# Tuning a minibinder against interleukin-1

A surface that mixes acidic and basic side chains with an exposed methionine poses an awkward chemical problem: a binder must cover the greasy part without stranding the neighboring charges away from water. Here that surface belonged to interleukin-1 from an even-toed ungulate, and the binder was a helical protein of 64 residues. All structures and outcomes came from computational prediction, and real binding may differ.

Target sequence: MAHPMLQKYPSYHHIRDSWQMVWVVKGNSLIAVPSSNNVEPVILSLIACRDMEFHEEGKGTPHYMGIKDKNLCLYCTEIQGYPTLQLKEEDIMNLYSKPRGEKHFLFHRSDEGSTVVFQSVSYPGWFIATSSEAGQPVTLTKERGTAKSTNYYLEGGL

Starting binder: SNDSILEYFREGNFSAEEMIEILLRKIERKIESGEIGNEEEVSEYMRRLLRFLIEFLEERRRQQ

Modelled complex:
């Protein structure tokens, strides 16, 4: 393509779970905490993967997920036999620009009513999840609809 | 299928330029895999994808 591109950038969202908790970075983890004047919630960066090879009908379009202004992206890997959510130092636009998708950084984004659900591309059947107990990490779960919520409200969308 | 590509394009919020590049890569991969192998097959597949893209862009424009 010889045409110079205008700047492409992710969409930016405030995120809340079904208990109205927001996310914060603590160390190398995302933690779900109640919203308050003393909390600076993350702003989630989302951009759809351009590699159609990871698209699966009915699962929602694969997206990269990052933390705005922190050069951190959500990443799935196996630790001691279990799919585990991590934060990795990475520029979301570096991931987006690659000709082939980076599978471990990808999540299927699908709508359920007014909420969104994020399923790991690398670990089918494992979803981003938050506990009803405040101050717990954002994790992955294979069991939806139990003590952990997998449904999120996204606000914004620049 | 066409429904799968529609879902992908709607959800990805791609520019027209990006959609063209995605479709070009899809064609390239089908040629490389041998799924389409001769000029007639490539031409017909390209024509279908272009027709689909034009209809999608017209529909998006009407919704603005």
């Amino acid at each position: 393509m010889a045409h110079p591109m205008l700047q492409k950038y992710p969409s930016y969202h405030h995120i809340r779970d079904s208990w109205q908790m927001v996310w914060v970075v603590k160390g190398n983890s995302l933690i779900a905490v109640p919203s308050s004047n003393n909390v600076e919630p993350v702003i989630l960066s989302l951009i759809a993967c351009r590699d159609m090879e990871f698209h699966e009908e009915g699962k929602g379009t694969p997206h990269y997920m990052g933390i705005k202004d922190k050069n951190l992206c959500l990443y799935c890997t196996e630790i001691q036999g279990y799919p585990t959510l991590q934060l990795k130092e990475e520029d979301i636009m570096n991931l987006y620009s690659k000709p082939r998708g980076e599978k471990h950084f990808l999540f299927h984004r699908s709508d359920e009513g007014s909420t969104v659900v994020f399923q790991s591309v690398s670990y089918p059947g494992w979803f981003i999840a938050t506990s009803s107990e405040a101050g717990q990490p954002v994790t992955l779960t294979k069991e939806r609809g139990t003590a952990k919520s997998t449904n999120y409200y996204l606000e914004g969308g620049l | 299928s066409n429904d799968s590509i529609l879902e992908y394009f709607r959800e990805g919020n791609f520019s027209a330029e990006e959609m063209i590049e995605i479709l070009l890569r899809k064609i390239e991969r089908k040629i490389e895999s041998g799924e389409i192998g001769n000029e007639e097959e490539v031409s017909e597949y390209m024509r279908r994808l272009l027709r689909f893209l034009i209809e999608f862009l017209e529909e998006r424009r009407r919704q603005q």

At the start, the binder's I5, Y8, I22 and K26 surrounded the target's M52. Its first helix also reached the target's H55 and T61, while its second ran from the target's K8 and Y96 to D51, E53 and P99. Each candidate added mutations, all in the binder, to the incumbent, the best design up to that point.

Candidate 1. Against the target, the E18L, E21V and I22Y form was predicted to perform far worse than the incumbent. No reliable binding pose emerged. The binder's E18 had made a salt bridge to the target's K8 and a hydrogen bond to its Y96, neither possible for leucine. Tyrosine may also have crowded the target's M52, while position 21 had lacked a steady partner.

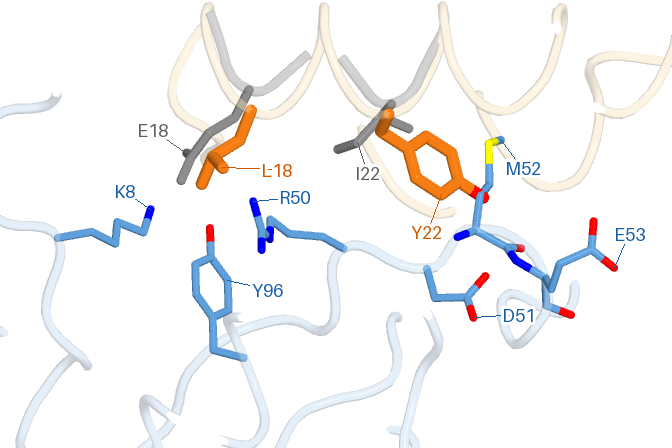
E18L and I22Y overlaid on the earlier pose near the target's K8, M52 and Y96, with old side chains gray, new ones orange and target residues blue. Here and below, any dashes link polar atoms that lie close in one sampled model; the text follows the consensus of the predictions, so the two can differ.

Candidate 2. The binder with S4G and F14L was expected to underperform the incumbent, and its placement was uncertain. Glycine removed a hydroxyl that had bonded to the target's H55, and it tends to destabilize helices. Leucine offered less flat surface than the ring that had rested on the target's A48 and R50. Either could have mattered.

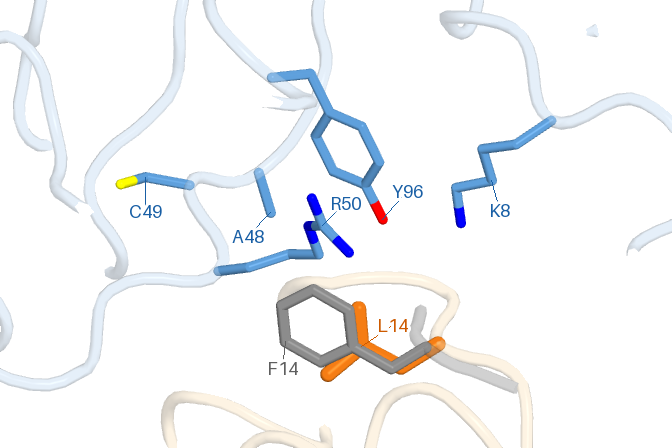
F14L overlaid on the earlier pose near the target's A48, R50 and Y96.

Candidate 3. The complex bearing Y8L, E17F and K26V was likely looser in the model, with no dependable pose. The binder's Y8 had done two jobs, lying against the target's M52, H55 and T61 while hydrogen bonding to the backbone of C49 and R50. Leucine could imitate only the packing. Valine shortened a side chain that had reached the target's M52, and position 17 had made no steady contact.

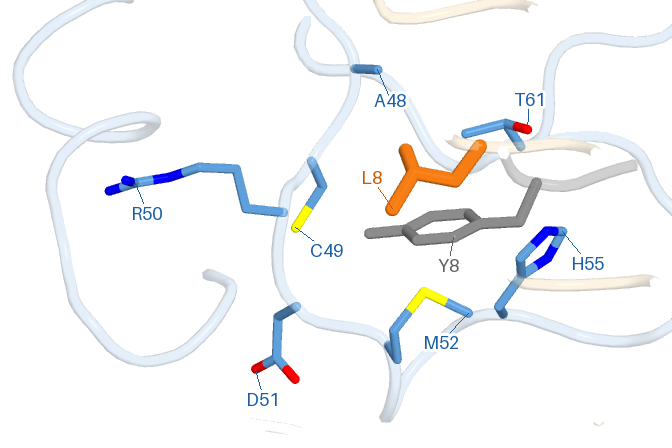
Y8L with the target's C49, R50, M52, H55 and T61.

Candidate 4. On this prediction, E18R and R25I would make binding much weaker. No pose could be trusted. Arginine put a positive charge where glutamate had paired with the target's K8, suggesting repulsion. Isoleucine removed a like charge near the target's R50, but also the means to hydrogen bond with the backbone of the target's P99.

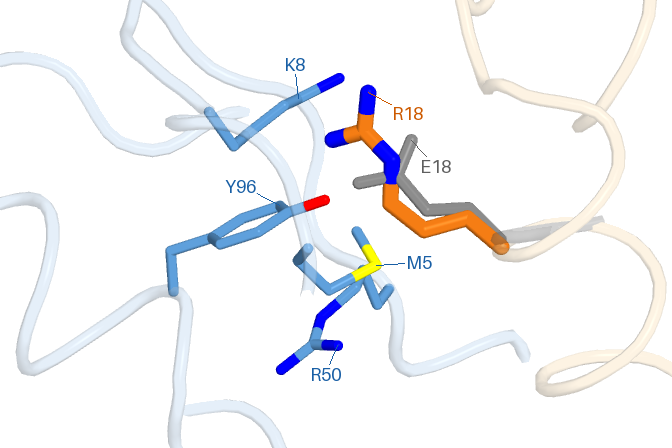
E18R overlaid on the earlier pose near the target's K8, R50 and Y96.

Candidate 5. With E11Y and G12L, the binder ended up binding far worse in the prediction and found no settled position. Its E11 had hydrogen bonded to the target's T61, and its G12 had only grazed the target's A48 and T61. Two bulky side chains may have been too much for this close approach at the end of the first helix.

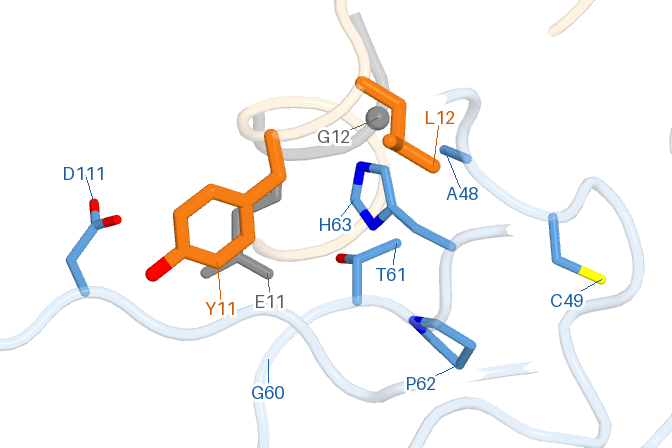
E11Y and G12L overlaid on the earlier pose near the target's A48 and T61.

Candidate 6. When E11D and K30R were introduced, predicted binding improved. The shorter aspartate still touched and hydrogen bonded to the target's T61, but lost the bond to its backbone. Position 30 had no steady contact before or after, and the binder's E18 lost its salt bridge to the target's K8. The contacts therefore left the gain unexplained. This design became the incumbent.

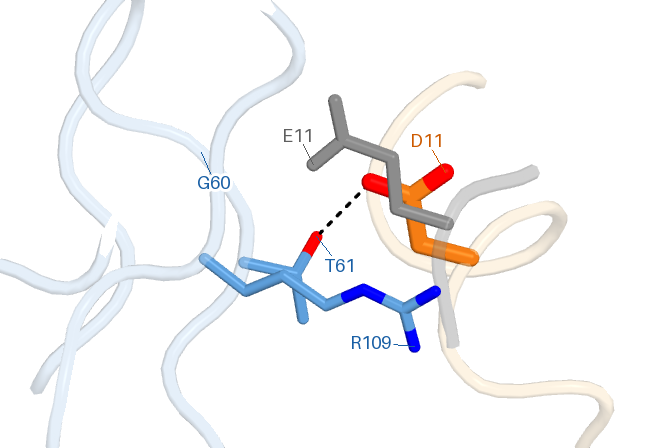
E11D with the target's G60, T61 and R109.

Candidate 7. The S4N, Y8F and I22V form performed worse than the incumbent in the model. Phenylalanine preserved the packing and gained a main-chain hydrogen bond to the target's T61 but, lacking a hydroxyl, gave up the bonds to the target's C49 and R50 backbone. Asparagine kept only a main-chain bond to the target's H55, while valine still met its R50 and M52. The lost side-chain hydrogen bonds were a plausible cost.

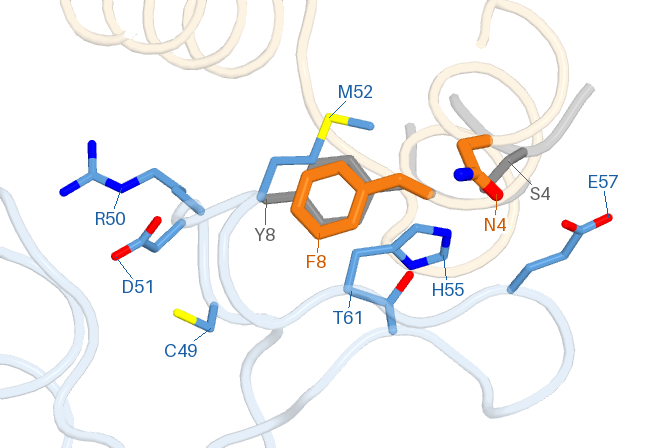
Y8F and S4N with the target's C49, R50, H55, E57 and T61.

Candidate 8. The binder with Y8V and K26I was predicted to underperform the incumbent. Both new side chains touched the target's M52, but valine lost tyrosine's hydrogen bonds and its contact with the target's R50. The binder's S4 and I5 also shed contacts, though its E7 and R25 gained hydrogen bonds. Hydrophobic contact alone apparently could not replace the tyrosine.

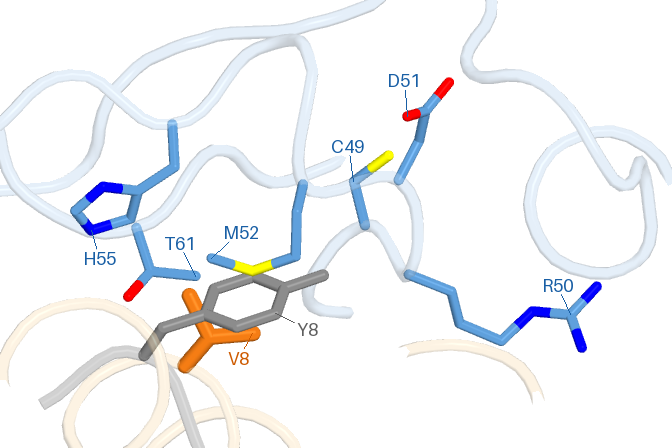
Y8V with the target's C49, R50, M52, H55 and T61.

Candidate 9. The complex bearing R25N and K26S was computed to be tighter. Where arginine had leaned on the target's P99, asparagine hydrogen bonded to its backbone, and serine merely brushed the target's M52 and E53. The binder's E32 gained a salt bridge to the target's R100, and its E18 regained the one to K8. Shedding two long, positive side chains may have eased the approach to the target's R50 and R100. Both mutations were carried forward.

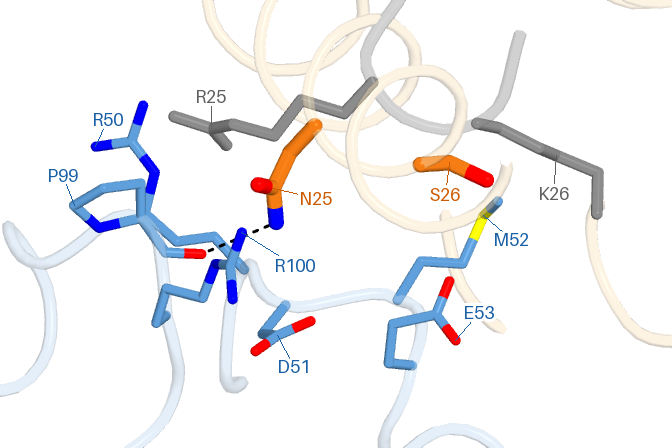
R25N and K26S with the target's R50, M52, E53, P99 and R100.

Candidate 10. By this prediction, E18K and E32I would weaken binding greatly. No reliable pose remained. The two glutamates had paired with the target's K8 and R100, so one charge was reversed and the other erased. Leucine, arginine and lysine at position 18 had now each accompanied a large drop, suggesting a need for the acid, although none was tested alone.

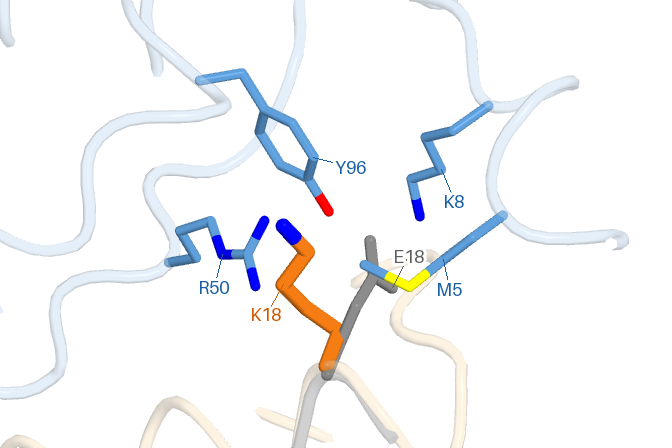
E18K overlaid on the earlier pose near the target's K8, R50 and Y96.

Candidate 11. As for D11M and S15E, the binder ended up with poorer predicted binding. Methionine still touched the target's T61 but lost the hydrogen bond, and position 15 stayed out of steady contact. Nearby, the binder's G12 lost its main-chain bond to the target's K8, and F14 left the target's R50 and Y96. The acid at position 11 may have helped seat the following loop.

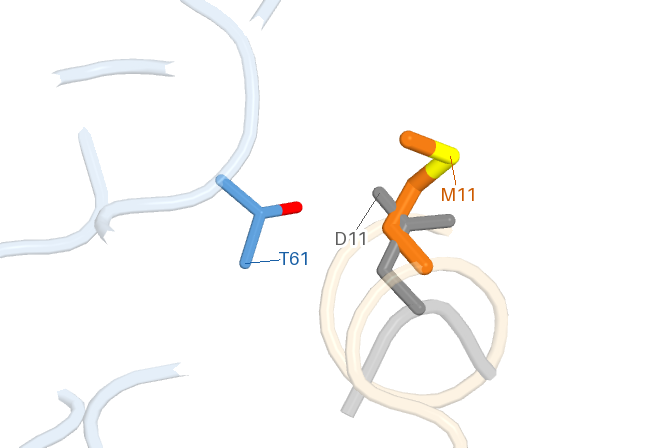
D11M with the target's T61.

Candidate 12. When F14D, E21D and R30K were introduced, modelled binding weakened. The pose changed, and neither aspartate held a steady contact. Gone were the ring against the target's R50 and Y96 and the salt bridge that the binder's E21 had by then formed with R50. Lysine paired with the target's D51 as well as E53, which apparently did not compensate.

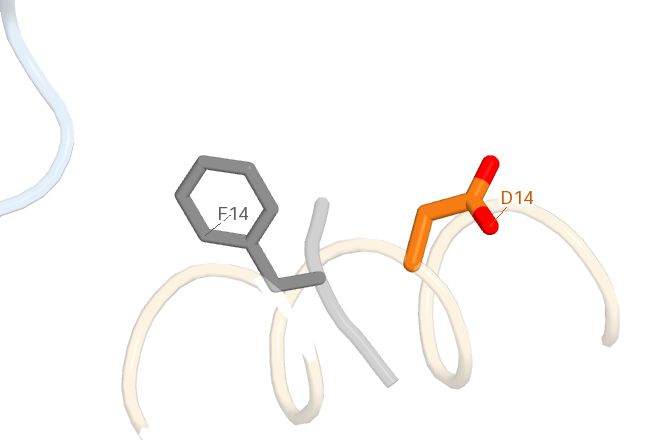
F14D, with the old binder overlaid on the new pose and no target residue near enough to draw.

Candidate 13. Against the target, the M19I and L49H form was predicted to perform better. Neither position had made steady contact, and afterward only the histidine, on the third helix, skimmed the target's M52. The binder's S26 gained a hydrogen bond to the target's E53, so a subtle repositioning of the helices may have helped. This design took over as incumbent.

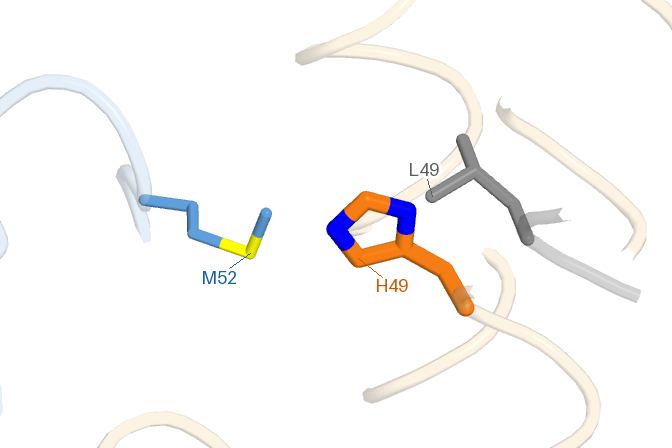
L49H with the target's M52.

Candidate 14. The binder with L23I, E35K and L53A was expected to outbind the incumbent. Isoleucine touched the target's M52 less than leucine had, and alanine remained away from the target. Lysine came just within reach of the target's E53, against which the binder's R30 now packed. Replacing an acid with a base near that glutamate may have helped, but the contacts offered no firm explanation. All three mutations were kept.

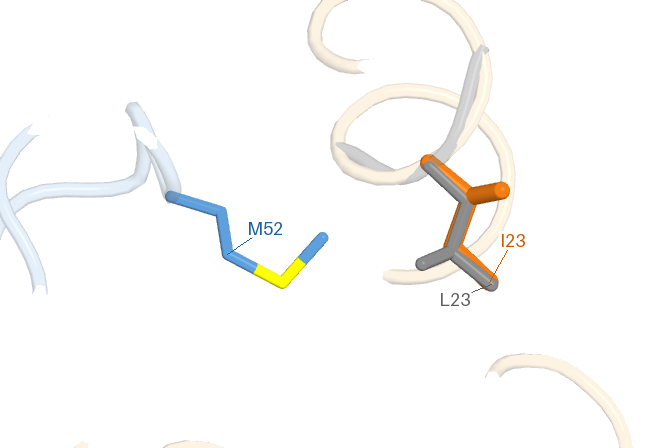
L23I with the target's M52.

Candidate 15. The complex bearing R29S, I31V and F52I was likely tighter in the model. The binder's R29 had paired with the target's D51 but sat close to the like-charged R100. Serine gave up that salt bridge, kept contact with the target's E53 and hydrogen bonded to R100, as the binder's N25 now did too. Trading repulsion for hydrogen bonds was a plausible benefit, though positions 31 and 52, without steady contacts, could have acted through the fold. This became the incumbent.

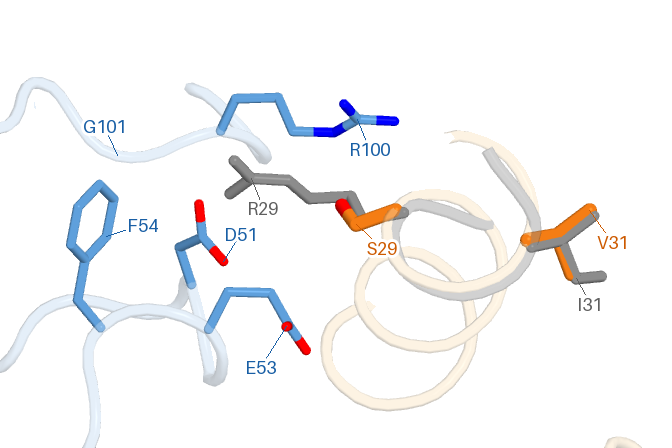
R29S and I31V with the target's D51, E53 and R100.

Candidate 16. On this prediction, I22Y and R30Y would make binding far weaker. The binder had no dependable pose. Its I22 had fitted against the target's R50 and M52, where tyrosine was probably too large, echoing candidate 1. Tyrosine at position 30 also could not reproduce the salt bridge to the target's E53.

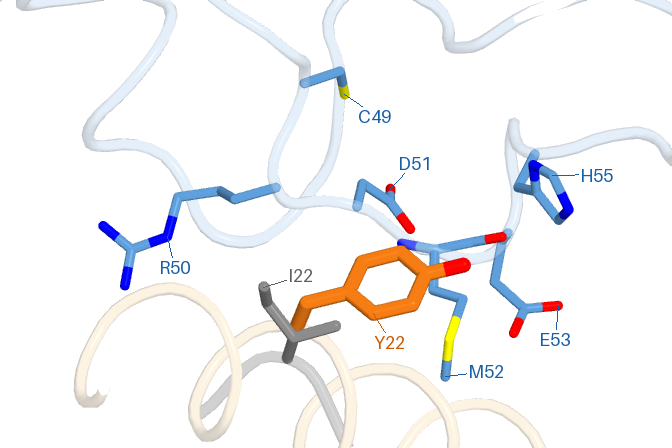
I22Y overlaid on the earlier pose near the target's R50 and M52.

Candidate 17. With Y8D, F14K and I22P, the binder ended up with far poorer computed binding and no settled placement. Aspartate put a charge where a ring had covered the target's M52, lysine brought a positive charge toward the target's R50, and proline probably distorted the second helix. The three effects could not be separated.

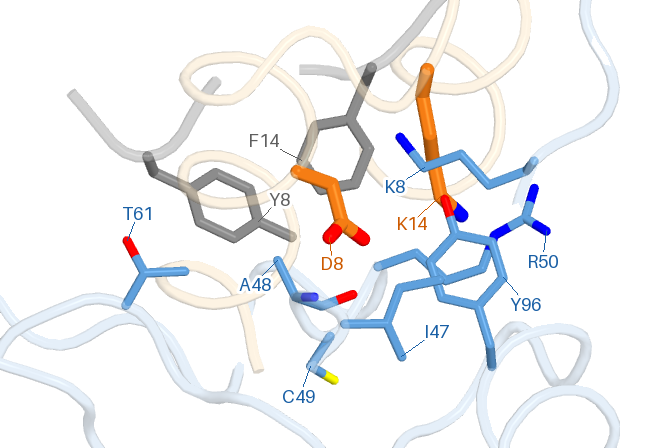
Y8D and F14K overlaid on the earlier pose near the target's C49, R50, T61 and Y96.

The best design was candidate 15, which also carried the mutations of candidates 6, 9, 13 and 14. It was predicted to bind far better than the starting binder, with a confidently modelled interface.

Final binder: SNDSILEYFRDGNFSAEEIIEIILNSIESRVESGKIGNEEEVSEYMRRHLRIAIEFLEERRRQQ

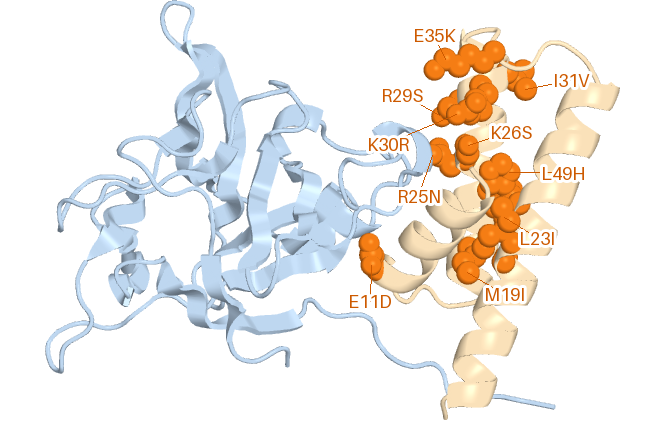
The final complex, with the target pale blue, the binder pale orange and side chains that differ from the start as orange spheres.

Because mutations always came in groups, the preferences at single positions remained inferences. The predictions favored covering the target's M52 with the binder's I5, Y8, F9 and I22. Position 8 appeared to need both tyrosine's ring and its hydroxyl, which reached the target's C49 backbone. Position 22 suited isoleucine, and position 14 an aromatic ring against the target's R50 and Y96.

Around this center, the predictions favored matched polar groups. The binder's S4 and D11 hydrogen bonded to the target's H55 and T61. Its glutamates at 18, 21 and 32 paired with the target's K8, R50 and R100, respectively, and its R30 with the target's E53. Small, neutral, polar side chains at binder positions 25, 26 and 29 suited the target's D51, E53, P99 and R100. The changes to avoid, on these predictions, were removing either ring at 8 or 14, losing the acid at 18, adding bulk at 11 and 12, and placing tyrosine or proline at 22.